The target is an Actinomycetes protein of peptidase inhibitor family I36.

Target sequence: MASAPGASAAGSAASDEPWPPGNCPQGSFCVWPNWATIPDPAPTEPPSVVTNQDWTGKAPALTYYNYTSRNADLGYLYTLPDGSQRPNTFCVPAHQGNIFYLPVEVTKVTFRDSAC

Starting nanobody, numbered sequentially along the chain: QLQLVESGGGLVQAGGSLRLSCTASGSFYEMGWFRQGPGKEREFVAVIRWFGGNTYYVDSVKGRFTISRDNAKNTLYLQMNSLKSEDTAVYYCAAGDDFATIEGLYWGKGTRVTVSS

Modelled complex:
Amino acid sequence: MASAPGASAAGSAASDEPWPPGNCPQGSFCVWPNWATIPDPAPTEPPSVVTNQDWTGKAPALTYYNYTSRNADLGYLYTLPDGSQRPNTFCVPAHQGNIFYLPVEVTKVTFRDSAC
Amino acid sequence: QLQLVESGGGLVQAGGSLRLSCTASGSFYEMGWFRQGPGKEREFVAVIRWFGGNTYYVDSVKGRFTISRDNAKNTLYLQMNSLKSEDTAVYYCAAGDDFATIEGLYWGKGTRVTVSS
């Protein structure tokens, strides 16, 4: 069955659905340097990271969406006011997305078979 | 014990203003506000960083809400102007030393804001 990006087909006013994937391709984990536009959770700008396998890099991030069938660990660097950075990692369940509440740099996407 | 205590909520007419306060029992790098409307999930409103005063807002409140903090008093504020019925919610203070994700946050018990039309 095709993904229902049109779960948000009721337009920008329909924010009671699961996060629509926007322009994230089915089967990919996506990261954007822009915040999701309320009520549409996925940004309209192109993703800065699109991956269907483990990824390592450094990309500015404010929104992420896991449009895969696997859970994934998303690693990022949190920049403190003095310019130093702390790494952190958290699990993003399959078919879920969210925002970061401050700009971060994502560094790693690691797919897992286990639950979050 | 680490505590966040909100105050300042109430009933206000649309177009009116309210100022929320949140007093923390300790210091945090970041403090922010979330809100939960009737029948909705808790959503982000605004965050302010410790140093430099950098602020970030959800688009629906930009230009109407102003977040600020008094670090000497460990107190966070939210000045809410031009209130709309859509702003009706319980407003929660949040704080953390890694405010990037929800898992790193400590939470207050909330203060209710009702905007009548």

All structures and effects here are computed rather than measured, and rest on how a structure prediction model rates the interface.

The first trial makes Glu30Ile + Phe51Tyr + Phe99Leu in the nanobody. Glu30 hydrogen-bonds to target Tyr78 and touches target Leu102, while Phe51 rests against target Pro81. Phe99 contacts target Tyr101 and bonds through its backbone to Tyr78. The variant is predicted to bind far worse. It has no reliable pose, and the loss cannot be assigned to any one substitution.

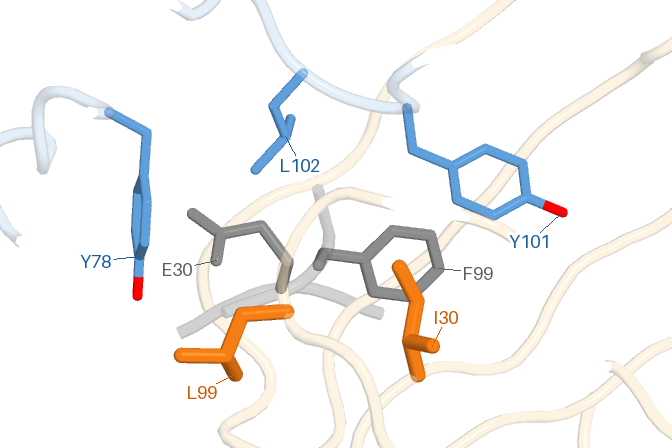
Phe99Leu and Glu30Ile, with old side chains in gray, new ones in orange, and target Tyr78, Tyr101 and Leu102 in blue. The close-ups each come from a single predicted structure, whose polar contacts are dashed; the text goes by what most predictions agree on, which may be fewer bonds.

Tyr56Ser replaces a binder ring that lies against the target's loop residues Trp35, Leu102 and Pro103. It is predicted to diminish binding, and the placement becomes uncertain. Serine is probably too small and polar to cover this nonpolar patch.

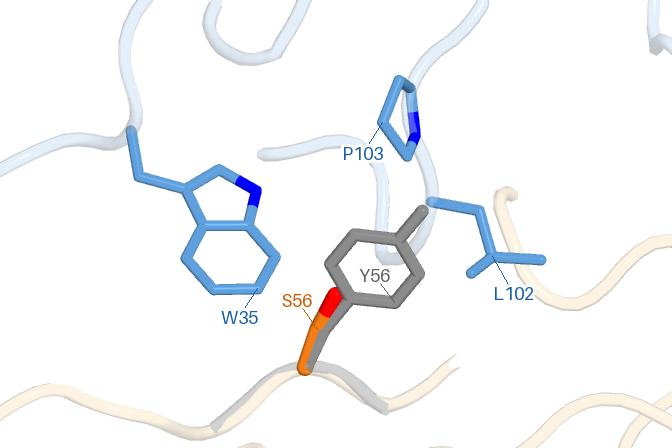
Tyr56Ser laid onto the earlier pose, with target Trp35, Leu102 and Pro103.

Glu30Phe + Ala100Val changes two neighbors of target Tyr78. Glu30 hydrogen-bonds to it, while Ala100 nestles against it and target Tyr76 and pairs backbone to backbone with target Tyr101. The combination is predicted to be strongly deleterious, with no dependable pose. Either larger side chain could crowd Tyr78.

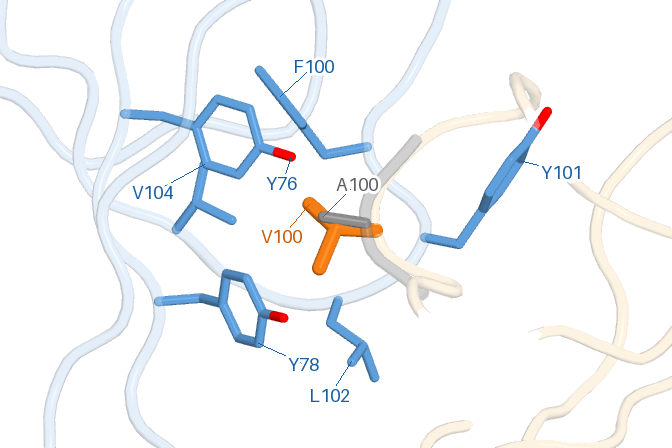
Ala100Val among target Tyr76, Tyr78, Phe100, Tyr101 and Leu102.

Glu30Tyr alone exchanges the acid beside target Tyr78 and Leu102 for an aromatic ring. This nanobody is predicted to bind worse. Its contacts are uncertain, but the site may favor a compact hydrogen-bond acceptor over a bulky group.

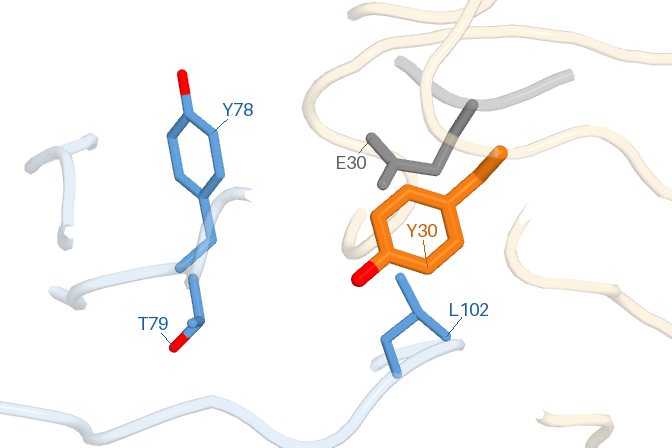
Glu30Tyr near target Tyr78, Thr79 and Leu102.

Glu30Asp shortens the same partner of target Tyr78 and Leu102 by one carbon. It is predicted to boost binding and enters the working design. Asp30 keeps the hydrogen bond and gives up the Leu102 contact, and binder Arg49 gains its own bond to Tyr78. The shorter acid may leave room for both side chains to engage the tyrosine.

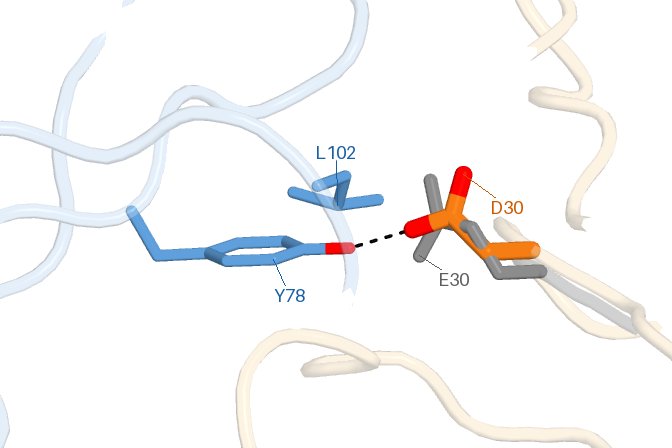
Glu30Asp beside target Tyr78 and Leu102.

The next trial is Arg49His + Thr101Ala + Leu105Phe. Binder Arg49 bonds to the target's Tyr78 and Thr79 backbone and leans on its Leu102. Binder Thr101 meets target Tyr76, Phe90 and Phe100, and Leu105 only grazes target Tyr101. Predicted binding diminishes sharply, and no clear pose emerges. Lost contacts at either 49 or 101 could contribute.

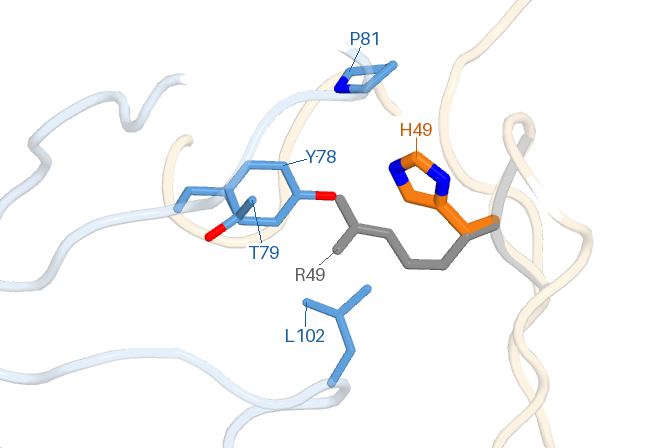
Arg49His laid onto the earlier pose, with target Tyr78, Thr79, Pro81 and Leu102.

Asp30Glu + Arg49Phe + Leu105Phe alters both side chains that hydrogen-bond to target Tyr78, along with the leucine at the edge of target Tyr101. The variant is predicted to bind far worse and cannot be placed reliably. It undoes the favorable shortening at 30, and a phenylalanine side chain cannot supply arginine's hydrogen bonds, though each substitution's share is unknown.

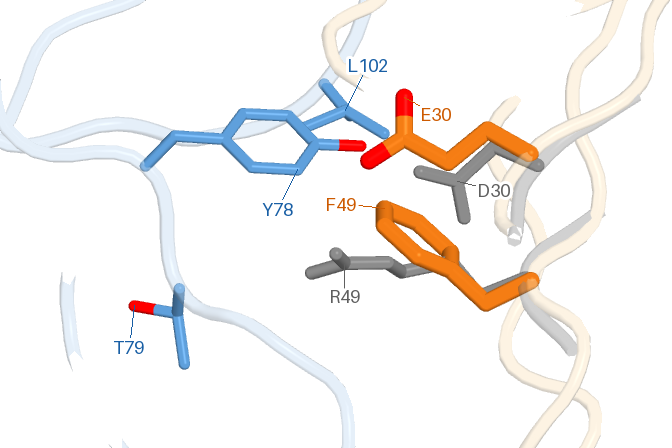
Arg49Phe and Asp30Glu laid onto the earlier pose, with target Tyr78, Thr79 and Leu102.

Phe99Leu, now alone, removes the binder ring that meets target Tyr101, at a position whose backbone bonds to target Tyr78. The predicted effect is strongly deleterious, and the pose is unresolved. Leucine is still hydrophobic, so shape seems to matter, and its branched end may fit poorly here.

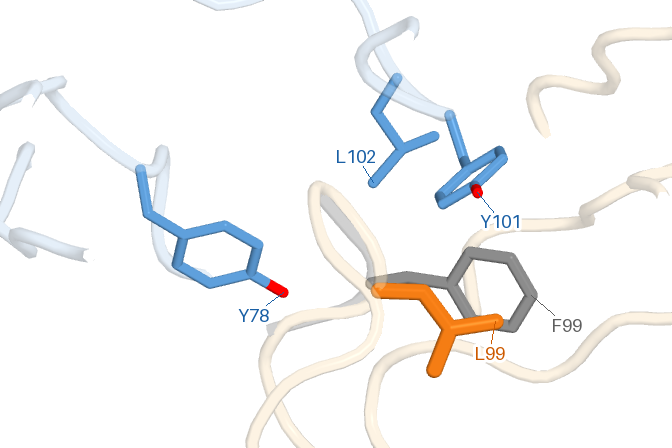
Phe99Leu with target Tyr78, Tyr101 and Leu102.

Arg49Asn puts a short, neutral amide in place of the arginine that reaches target Tyr78, Thr79 and Leu102. It is predicted to diminish binding greatly. No trustworthy pose remains, but asparagine plausibly loses those contacts without anything to compensate.

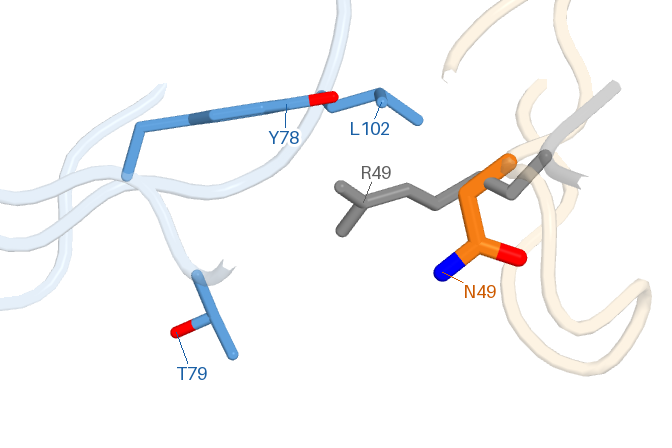
Arg49Asn facing target Tyr78, Thr79 and Leu102.

Arg49Trp offers the same three target residues a large ring with a hydrogen-bond donor. The variant is predicted to bind worse. In a shifted pose, Trp49 bonds to target Tyr78 and lies against it, Leu80 and Pro81. Binder Asp30 trades its Tyr78 bond for a salt bridge with target Arg86, and binder Tyr29 leaves Leu80 and Pro81. Accommodating the ring appears to cost more than it returns.

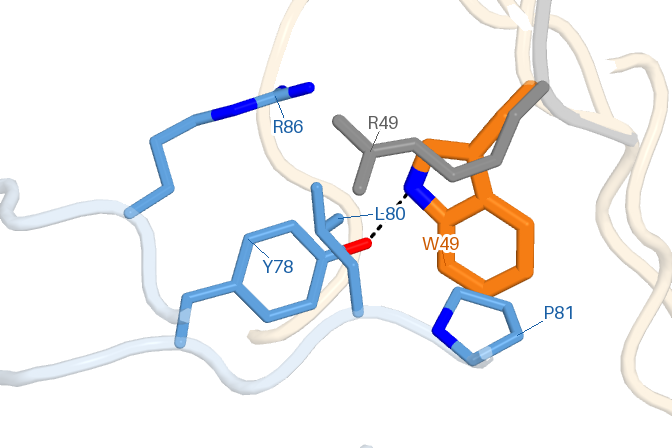
Arg49Trp with target Tyr78, Leu80, Pro81 and Arg86, the old binder laid onto the new pose.

Val47Lys introduces a long, charged side chain where the binder's valine touches target Leu102. It is predicted to be highly deleterious, leaving no credible pose. Lysine is probably too large for this spot, and burying its charge would be costly.

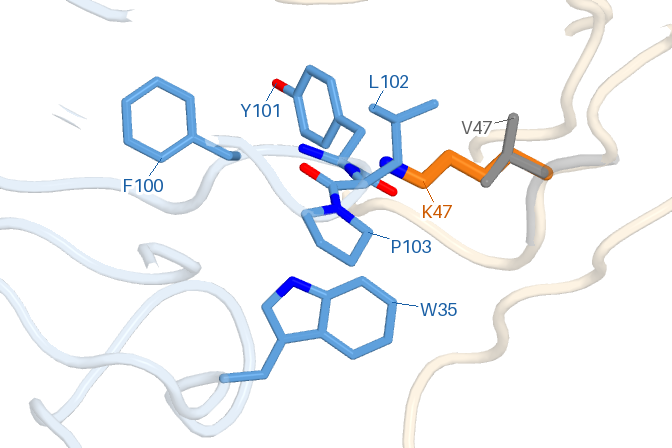
Val47Lys laid onto the earlier pose, with target Trp35, Tyr101, Leu102 and Pro103.

Arg49Thr + Asp98Met replaces the arginine bonded to target Tyr78 and Thr79, and an aspartate that bonds to target Tyr76 and Asn88 and touches both tyrosines. The pair is predicted to be beneficial and joins the working design. The pose shifts, with Met98 lying along the target's strand residues Tyr76, Tyr78, Arg86 and Asn88, and Thr49 just brushing target Leu102. Binder Tyr29 loses target Leu80 and Pro81, and binder Asp97 loses its backbone bond to Arg86. Methionine's packing may offset the lost bonds, but neither substitution is tested alone.

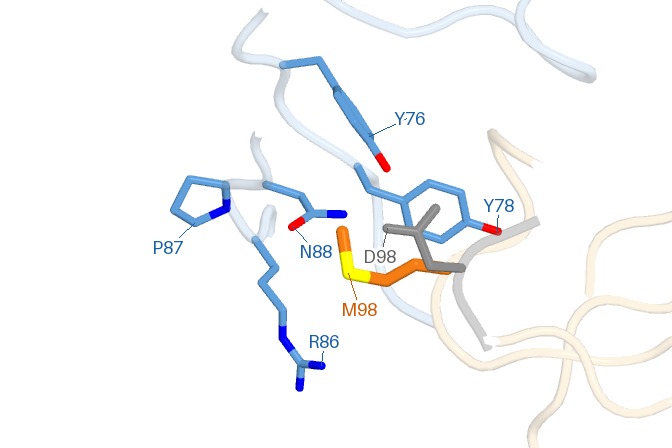
Asp98Met with target Tyr76, Tyr78, Arg86 and Asn88.

Phe51Asn + Ala100Met changes the ring now resting on target Pro81 and Gly83, and the alanine against target Tyr76 and Tyr78. Binding is predicted to be far worse, with no settled placement. Lost nonpolar contact at 51, crowding at 100, or both could be responsible.

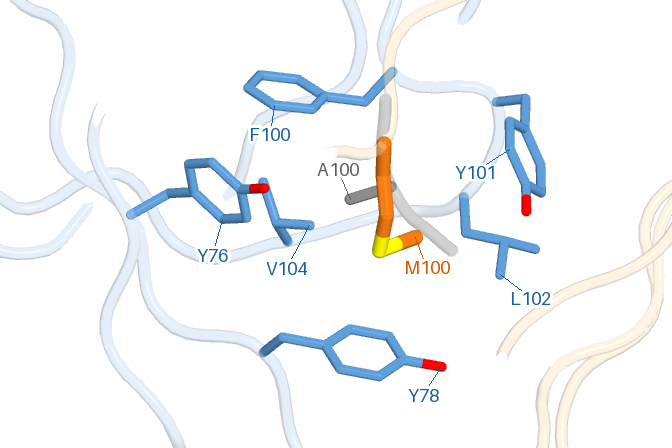
Ala100Met among target Tyr76, Tyr78, Phe100, Tyr101 and Val104.

Ala100Asn changes only that alanine, whose backbone pairs with target Tyr101. It is predicted to diminish binding severely, and the contacts cannot be established. As with the valine and methionine variants, the result suggests little room for more than a methyl group.

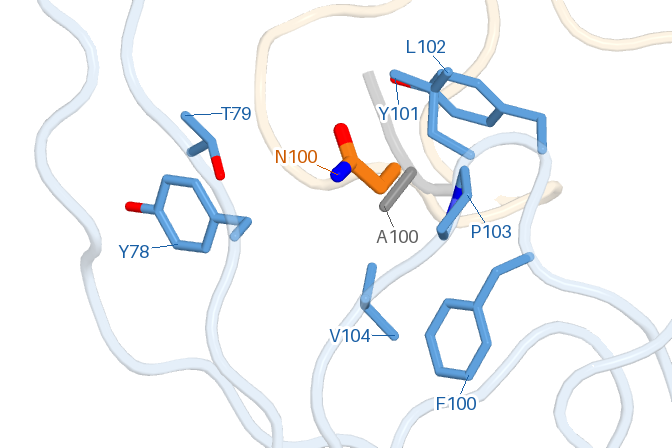
Ala100Asn near target Tyr78, Phe100, Tyr101 and Leu102.

Tyr56Val places a small hydrophobic residue where the binder's tyrosine covers target Trp35, Leu102 and Pro103. The variant is predicted to bind much worse and has no convincing pose. Taken with the serine result, this suggests that the patch needs the reach and flat face of a ring.

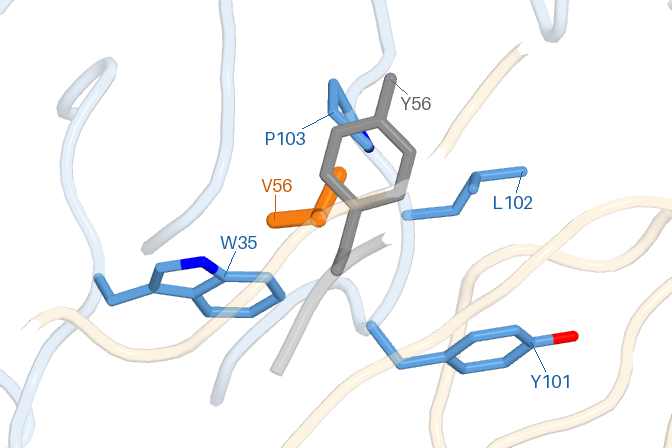
Tyr56Val opposite target Trp35, Tyr101, Leu102 and Pro103.

Val47Ile adds one carbon to the binder side chain touching target Leu102. It is predicted to be strongly deleterious. Yet Ile47 keeps that contact and adds target Tyr101, while binder Phe44 gains target Ile99. The contacts do not explain the loss.

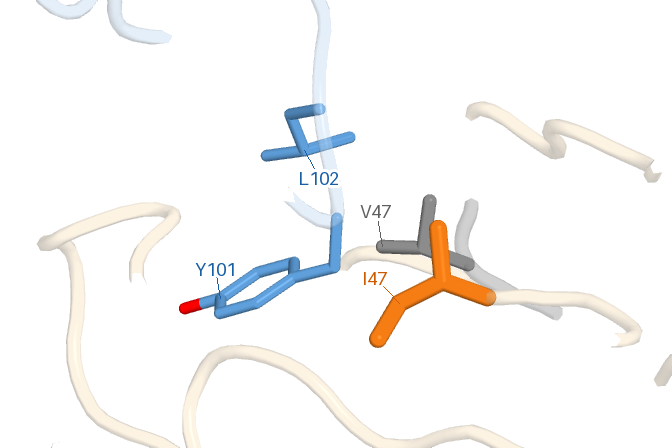
Val47Ile beside target Tyr101 and Leu102.

Phe99Met puts a flexible, unbranched chain at the position that contacts target Tyr101 and bonds through its backbone to target Tyr78. It is predicted to be about neutral, and the working design keeps Phe99. Met99 touches target Asn88, its backbone bond moves to target Tyr76, and binder Val47 picks up Tyr101. Methionine may find an alternative fit that leucine cannot, although the two are tried in different working designs.

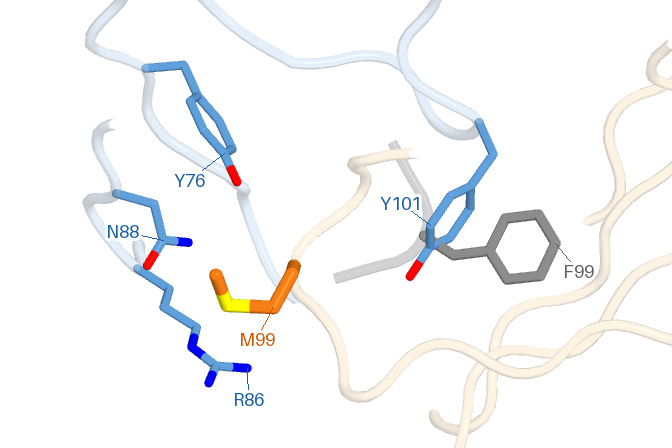
Phe99Met with target Tyr76, Arg86, Asn88 and Tyr101, the old binder laid onto the new pose.

Gly52Asp + Met98Asp + Thr101Arg changes a glycine with no stable target contact, the methionine along target Tyr76, Tyr78, Arg86 and Asn88, and the threonine now against target Phe90 and Phe100. The variant is predicted to bind better and becomes the working design. In a shifted pose, Asp98 recovers its bonds to Tyr76 and Asn88 and forms a salt bridge with Arg86. Arg101 lies against Tyr76, Phe90 and Phe100, while Asp52 finds no lasting partner. Binder Phe28 and Phe51 gain target Pro81 and Thr79 respectively, and the backbone of binder Asp97 bonds to Arg86 again. Charge pairing and arginine's long reach over the aromatic rings may both help, but the credit cannot be divided.

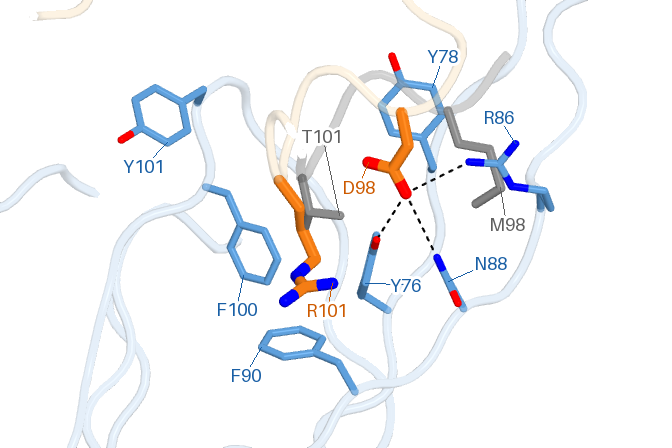
Met98Asp and Thr101Arg with target Tyr76, Tyr78, Arg86, Asn88, Phe90 and Phe100.

Asp30Glu + Phe51Ser lengthens the acid that bonds to target Tyr78 and touches target Leu102, and removes the ring spanning target Thr79, Pro81, Asp82 and Gly83. Predicted binding diminishes greatly. The pose shifts, Glu30 only skims Tyr78, and Ser51 has no consistent contact. Binder Phe28, Val47 and Asp98 lose their respective links to target Pro81, Leu102 and Arg86. Together the substitutions seem to unseat the binder well beyond their own sites.

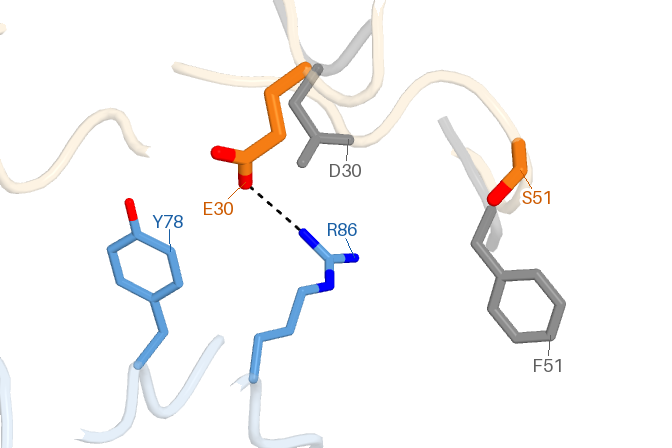
Phe51Ser and Asp30Glu with target Tyr78 and Arg86, the old binder laid onto the new pose.

The best design of the series carries Glu30Asp + Arg49Thr + Gly52Asp + Thr101Arg, with position 98 back at its starting aspartate. It is predicted to bind far better than the starting nanobody, and its interface is modelled with confidence.

Final sequence: QLQLVESGGGLVQAGGSLRLSCTASGSFYDMGWFRQGPGKEREFVAVITWFDGNTYYVDSVKGRFTISRDNAKNTLYLQMNSLKSEDTAVYYCAAGDDFARIEGLYWGKGTRVTVSS

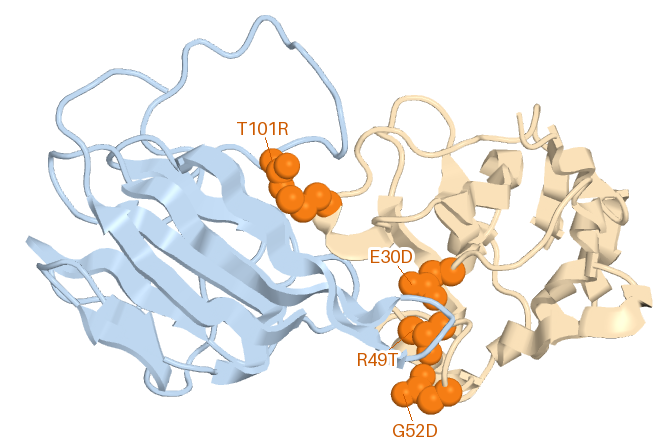
The final complex, with the target in pale blue, the binder in pale orange and side chains that differ from the start as orange spheres.

The predictions favor a binder that combines polar bonds to the target's strands with close nonpolar packing against its loops. On the strands, they favor a short acid at binder position 30 for target Tyr78. Asp98 serves target Tyr76, Arg86 and Asn88, and Arg101 covers target Tyr76, Phe90 and Phe100, although support for these two, as for Thr49 and Asp52, comes only from combined substitutions.

Toward the loops, the favored binder keeps aromatic rings at 51 for target Pro81 and at 56 for target Trp35 and Pro103. It has valine at 47 against target Leu102, phenylalanine or methionine at 99, and alanine at 100, where the backbones pair. Binder Phe34, Phe44 and Ile102 also surround target Tyr101 but are untested.

The predictions argue against larger residues at 30, 47 and 100, small ones at 56, leucine at 99, and asparagine or tryptophan at 49. Small polar residues at 51 also look unfavorable, though they appear only alongside other substitutions.